# Shaping a minibinder for a zinc ribbon protein

The binder covers a surface that runs from a proline-rich turn, along a helix bearing arginines, to a loop of mixed acidic and nonpolar residues. This surface belongs to a C4-type zinc ribbon domain-containing protein from a Verrucomicrobiota bacterium.

Target sequence: MKGILEKLLELQLLEFGGHGDQTSQSQAAALRAIIPPPVLVHYDRFRARGKKGVAVVRNQACGGCHMSVPIGLVSAVMRGEEIQLCENCGRYLCLPPPAEGQAAPAGVPPAARKANKAKALAHAV

The starting binder has 64 residues and meets the target with two helices and the loop between them.

Starting sequence: SSSSESERSAEEDLLEIIKFIKLIIKILRYDGRDSDDDEEEIKEIKRVIKRWIREKIREAKKAQ

The predicted pose of the binder on its target:
């Protein structure tokens, strides 16, 4: 049960990383075997539509649907004691990684907002 | 001493179980009203989750 959010993030990187090789598929299958089915079923709702089920909270907004996240919910995500869902889209919420924060440009162009999923995934890889 | 460490470890395991149950409840409470999500798909996912919970309860009772 520990590290569920970390396992979801790892699974998402493998499945949305654009690598269809056998190694990535085997690693994803192993993660799917250990993630609890209720968590995986909800995550797969997004994946079935080509969407990421885990979103980074940035600037008090959900990185998936871009709607505002209430400050109390942002605080809960920052504490990291429990996994939180976006109240609008239902994605699992996480913080940006501290080590990658310097590589994640604050100036992601607003004009790229429709393609942010694909561009953000390619940038993070 | 060592029993104190054992008690903290068991308490940590219990807290993780509680956090997992809270997560399942959050998933079950999500309704998708204010998004473009398919309401029937969300209801079906909740049904699958509720069925899984019932099966886990039955398995725990049989293991006693």
């Amino acid at each position: 049960m520990k590290g569920i959010l970390e396992k979801l993030l790892e699974l998402q990187l493998l499945e949305f990383g654009g690598h269809g090789d056998q190694t990535s598929q085997s690693q994803a299958a192993a993660l799917r075997a250990i993630i609890p089915p209720p968590v995986l079923v909800h995550y797969d709702r997004f994946r079935a539509r080509g969407k990421k089920g885990v979103a980074v909270v940035r600037n008090q907004a959900c990185g998936g649907c871009h709607m505002s996240v209430p400050i109390g919910l942002v605080s809960a995500v920052m504490r990291g004691e429990e996994i939180q869902l976006c109240e609008n889209c239902g994605r699992y919420l996480c913080l940006p990684p501290p080590a990658e924060g310097q590589a994640a440009p604050a100036g992601v162009p607003p004009a790229a907002r429709k393609a942010n999923k694909a561009k953000a995934l390619a940038h993070a890889v | 001493s060592s029993s104190s460490e054992s008690e903290r470890s068991a308490e940590e395991d219990l807290l993780e179980i509680i956090k997992f149950i809270k997560l399942i409840i959050k998933i079950l409470r999500y309704d998708g009203r204010d998004s473009d999500d398919d309401e029937e798909e969300i209801k079906e996912i909740k049904r699958v989750i509720k069925r899984w919970i019932r099966e886990k309860i039955r398995e725990a009772k049989k293991a006693q």

All structures and outcomes here come from computation, and none has been measured in an experiment. Substitutions always refer to the binder. Each variant is compared with the parent sequence, the best design so far, and replaces it only by ranking better.

## The first helix and its neighbors

What happens when the first helix takes K19L/F20M/D31L?

Prediction: The variant ranks better and becomes the parent sequence. L19 gives up lysine's hydrogen bond to the backbone of target E81 and lies against target M1 and E82. M20 keeps phenylalanine's contacts with target M1 and P36 while adding P38 and V39. L31 reaches target R45, where aspartate had no lasting contact. Broader nonpolar coverage may explain the gain, though the three substitutions share the credit.

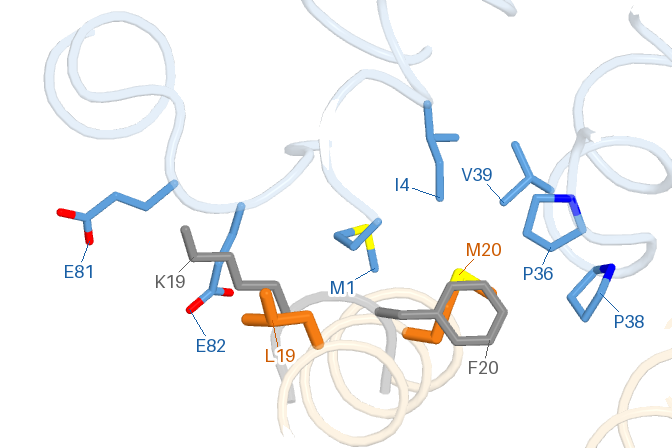
F20M and K19L near target M1, P36, P38 and E82, with old side chains in gray, new ones in orange and target residues in blue. Here and below, any dashes link polar atoms that lie close in one sampled model; only those that persist from model to model count as bonds in the text.

How does L19F/M20K fare at two of those same positions?

Prediction: It ranks worse. F19 trades target M1 for I4, E81 and I83, keeping E82. K20 touches target I4 and P36 but loses M1, P38 and V39. A charged side chain probably suits this nonpolar patch poorly, although F19 could also contribute.

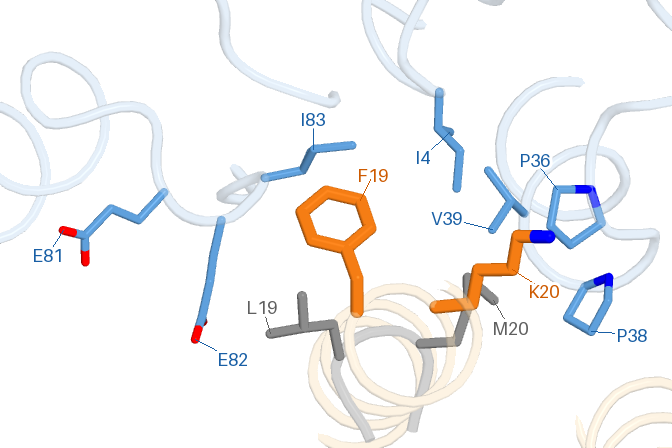
M20K and L19F with target I4, P36, P38, E82 and I83.

What about K22R/D37A, in the first helix and the loop?

Prediction: This pair ranks better and is carried forward. R22 preserves lysine's salt bridge to target E82, and A37, like the aspartate it replaces, only grazes target R45. Binder Y30 gains contact with target H42, but such small differences do not clearly explain the improvement.

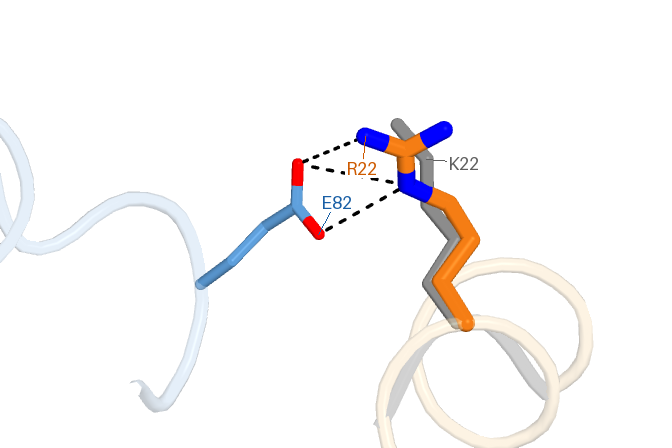
K22R beside target E82.

## Across both helices

Where does I27F/L31R/V48Y place the design?

Prediction: It ranks far worse. F27 touches target H42 and L85 as isoleucine did, and Y48 adds target P38 to valine's P37 and V41. R31 loses leucine's contact with target R45, perhaps through charge repulsion. Binder L23 also leaves target I83 and Y92, suggesting that the larger rings disturb the fit.

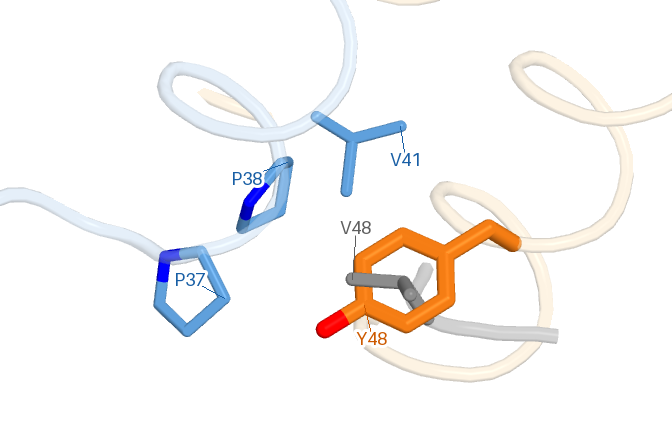
V48Y with target P37, P38 and V41.

What follows from E16Q/R22N/I45E?

Prediction: The ranking is about the same, so the parent sequence stays. Q16 retains the hydrogen bond to the backbone of target M1, while N22 loses the salt bridge to target E82. Binder E45 keeps isoleucine's contact with target V41 and adds a hydrogen bond to target H42 and a salt bridge to target R45. Gains and losses may cancel.

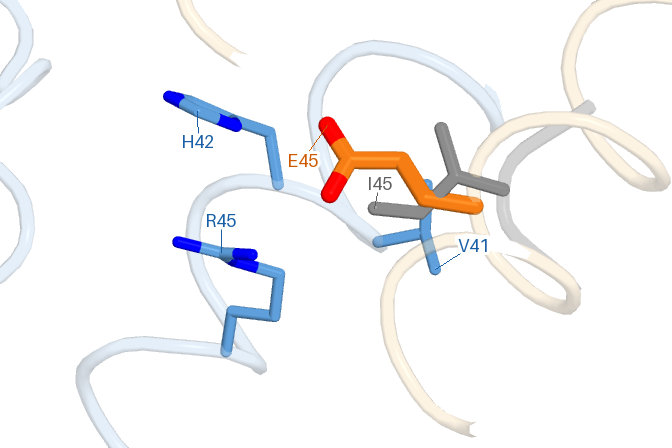
I45E with target V41, H42 and R45.

And if the substitutions are Y30V/E41D/V48M?

Prediction: The result ranks worse. Binder Y30 lies against target H42, C89 and G90 and hydrogen bonds to the C89 backbone, whereas valine reaches only G90. D41 keeps glutamate's charge but loses its salt bridges to target R45 and R49. M48 retains target P37 and V41. Both shortened side chains plausibly lack the necessary reach.

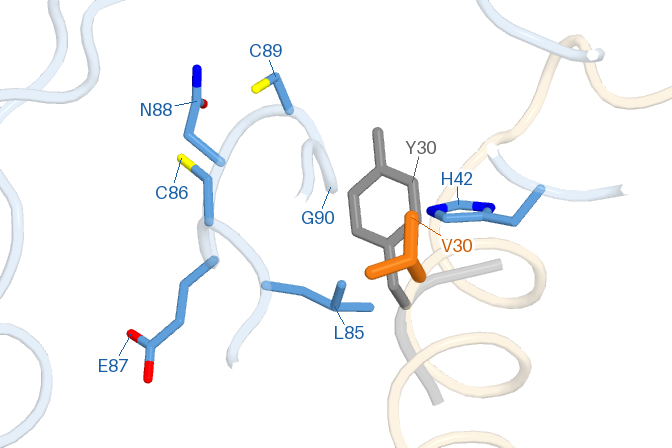
Y30V with target H42, C89 and G90.

How does K26Y/D36S/V48Y compare?

Prediction: This variant ranks far worse. Binder K26 forms a salt bridge with target E82 and hydrogen bonds with Q84 and the I83 backbone. Tyrosine keeps only a hydrogen bond to E82 and the contact with L85. S36 remains marginal, and Y48 exchanges target V41 for P38. Losing lysine's network is a likely cost, but V48Y now appears in two large declines.

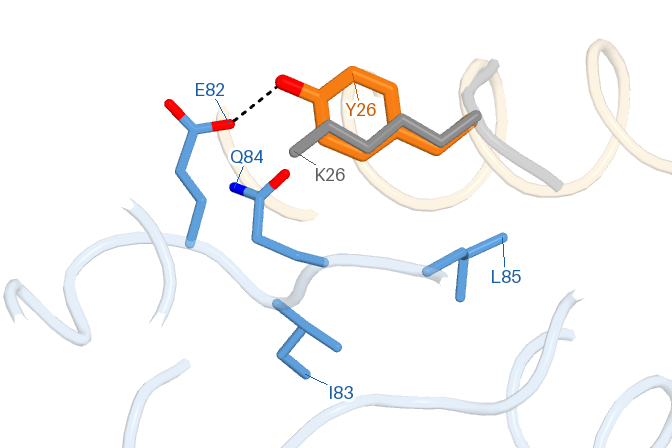
K26Y with target E82, I83, Q84 and L85.

## The binder's loop and the arginine face

What does E16N/D34Y/E41L do?

Prediction: It too ranks far worse. N16 loses the hydrogen bond to target M1. Y34 swaps a salt bridge with target R45 for a hydrogen bond to the backbone of target N88. L41 still touches target R45 but cannot pair with its charge or that of R49. Removing two acids from beside these arginines probably hurts.

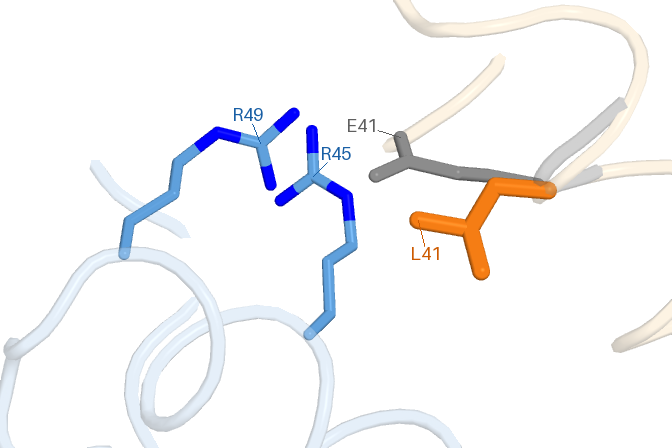
E41L with target R45 and R49.

Where does R33N/E41R land?

Prediction: The pair ranks worse. N33 loses arginine's hydrogen bond to the backbone of target E87. R41 stays against target R45, but both of glutamate's salt bridges disappear. A positive charge seems ill suited to an already positive surface.

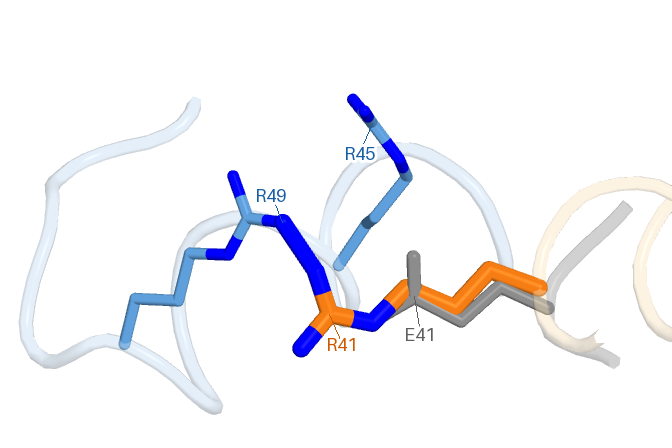
E41R with target R45 and R49.

What comes of E12W/A37D, which returns position 37 to its starting residue?

Prediction: The design ranks worse. W12 reaches target P36, where glutamate had no stable partner, and D37 forms a salt bridge with target R45 that alanine cannot. The contacts do not explain the decline, and extra contacts evidently guarantee nothing.

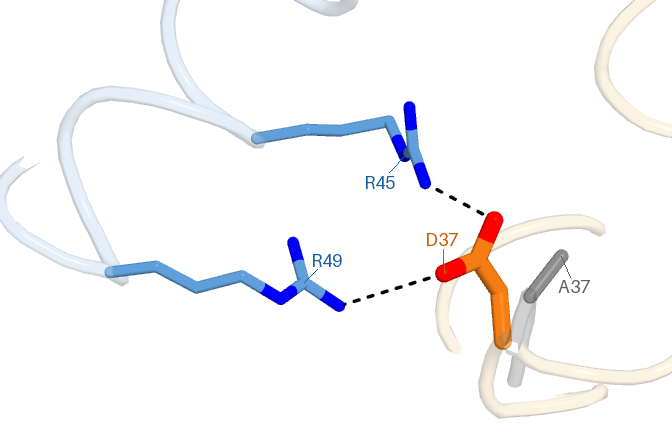
A37D with target R45 and R49.

How does the design respond to D36P/E41G?

Prediction: It ranks worse than the parent sequence. Binder P36 loses aspartate's faint contact with the target. G41 has no side chain to bridge target R45 and R49, and although binder D38 picks up R45, binder D34 lets it go. Glycine may also destabilize the second helix.

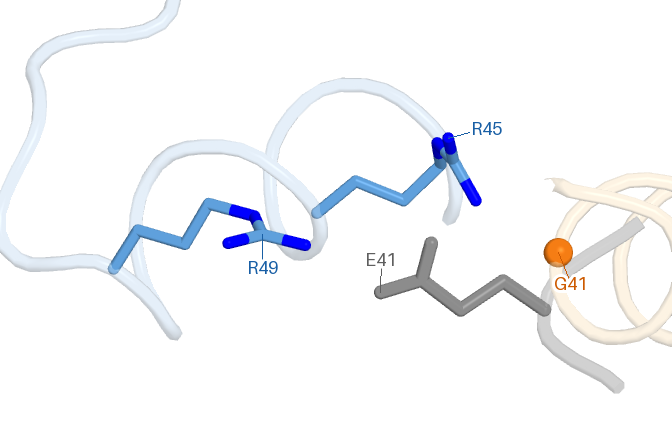
E41G with target R45 and R49.

## The proline patch and surrounding contacts

What is the effect of D36G/I45F?

Prediction: The ranking hardly moves, and neither substitution is kept. G36 only brushes the target, much as aspartate did. Binder F45 spans target P38 and V41, where isoleucine touched V41 alone. The ring appears to fit, with no net benefit in this pairing.

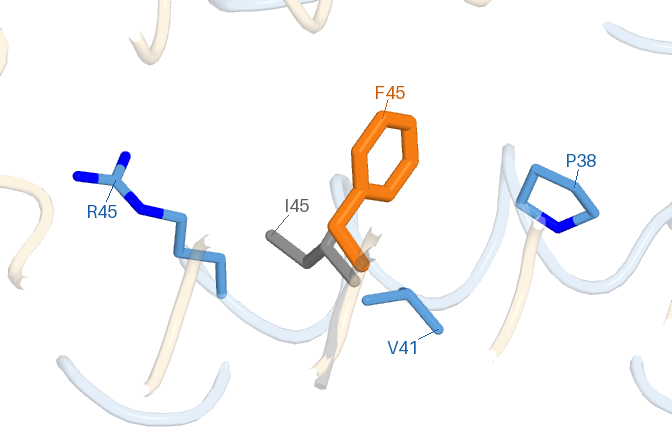
I45F with target P38, V41 and R45.

How about R22E/L23F/I49L?

Prediction: This combination ranks far worse. E22 replaces a salt bridge with a negative charge close to target E82. F23 adds target V39 to leucine's I83 and Y92, while L49 nearly loses target P38. Since neutral asparagine was tolerated at position 22 in another combination, repulsion or crowding is a likelier cause than the missing bridge alone.

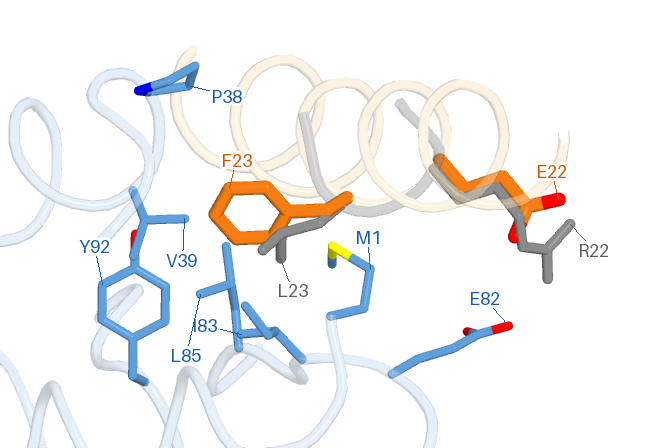
L23F and R22E with target V39, E82, I83 and Y92.

Where does M20I/R33H/I49V stand?

Prediction: It ranks about level with the parent sequence, which remains. I20 keeps target M1 and P36 and exchanges P38 and V39 for I4. V49 still touches target P38. H33 loses the hydrogen bond to target E87, which suggests that bond is dispensable and points to E41R in the earlier R33N/E41R decline.

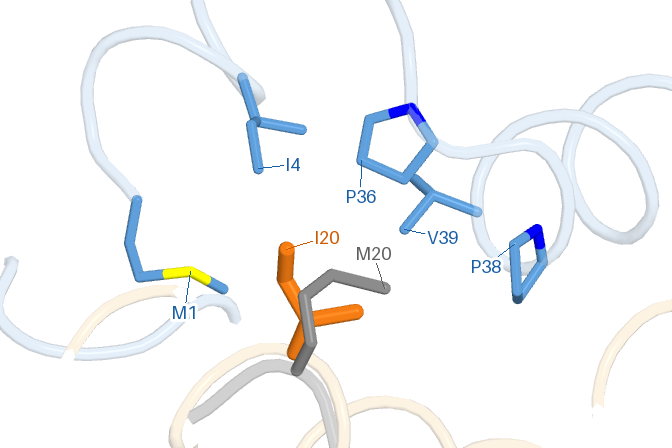
M20I with target M1, I4, P36, P38 and V39.

What does E12L/I24F/I45F bring?

Prediction: The variant ranks better and becomes the parent sequence. Position 12 has no lasting target contact before or after. F24 takes over isoleucine's contact with target P38, and binder F45 adds P38 to target V41. Binder M20 shifts toward target I4, and binder W52 gains target P36. Aromatic rings often sit well against proline, but I45F brought no gain alongside D36G, so the benefit may depend on its companions.

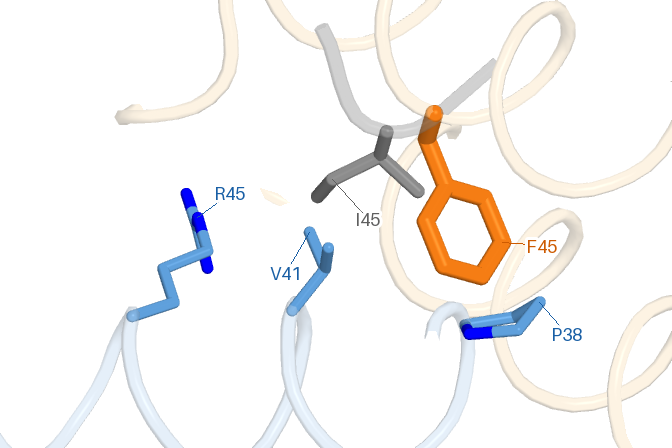
I45F with target P38, V41 and R45.

How does D36G/I49S/A60V measure up?

Prediction: It ranks about the same and is not adopted. G36 loses the salt bridge that aspartate makes to target R49 in this parent sequence. S49 still touches target P38, and position 60 remains off the interface. Binder positions 36 and 49 seem to tolerate small residues.

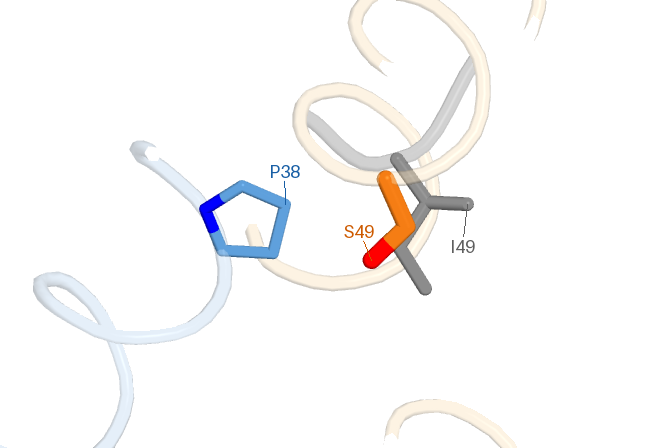
I49S beside target P38.

What happens with R22Q/F24G/E41R?

Prediction: The design ranks worse. Q22 loses the salt bridge to target E82, G24 gives up the ring's contact with target P38, and R41 puts a like charge beside target R45 in place of a salt bridge. Any of these could contribute, though every variant replacing binder E41 has declined.

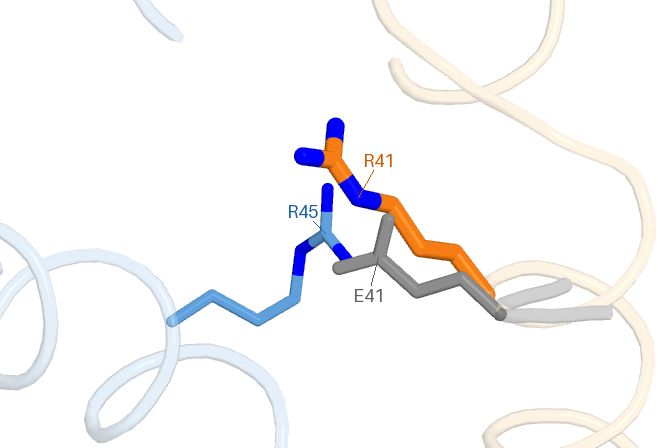
E41R beside target R45.

## The target's acidic loop and proline turn

How does the first helix take R22Y/K26N/I27Y?

Prediction: The variant ranks far worse. Y22 and N26 both lose their salt bridges to target E82, and N26 also drops lysine's hydrogen bonds to target I83 and Q84. Y27 keeps target H42 and L85 but loses Y92. The pattern fits a need for lysine at 26, a compact side chain at 27, or both.

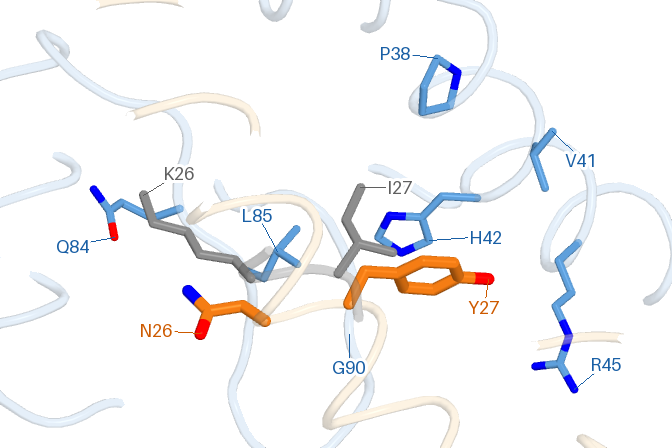
I27Y and K26N with target H42, Q84 and L85.

What results from F24Y/A37S/W52M?

Prediction: It ranks far worse. Y24 still contacts target P38, and S37, like alanine, only skims target R45. M52 keeps target P38 but loses tryptophan's contact with target P36. The smaller cover over the prolines may matter, as may the hydroxyl at 24, but these modest contact changes leave the size of the drop unexplained.

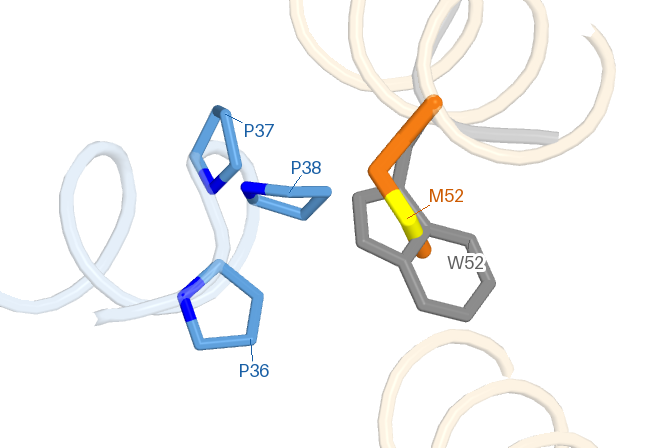
W52M with target P36, P37 and P38.

## What the target wants

The best design overall comes from E12L/I24F/I45F and retains K19L/F20M/D31L and K22R/D37A. It ranks far better than the start, and its interface is predicted with confidence.

Final sequence: SSSSESERSAELDLLEIILMIRLFIKILRYLGRDSDADEEEIKEFKRVIKRWIREKIREAKKAQ

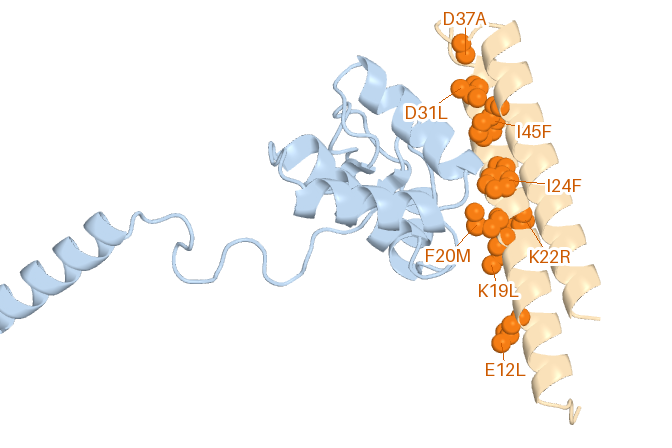
The whole final complex, with the target in pale blue, the binder in pale orange and side chains that differ from the start as orange spheres.

Because substitutions always came in groups, the preferences at single positions are inferences. The predictions favor nonpolar cover over target M1, I4, P36, P38 and V41, supplied by binder L19, methionine or isoleucine at 20, F24, F45, V48 and W52. Binder L23 and I27 fit against target I83, L85 and Y92, while binder Y30 reaches target H42 and the C89 backbone.

On either side, the predictions favor complementary charge. Binder K26, supported by R22, faces target E82, and binder E41 and D34 face target R45, with binder L31 alongside. Binder positions 33, 36 and 49 appear more forgiving.

The predictions disfavor lysine at binder position 20, an acid at 22, arginine at 31 or 41, and aromatic rings at 23, 26, 27 or 48. They also weigh against shortening binder Y30, E41 or W52.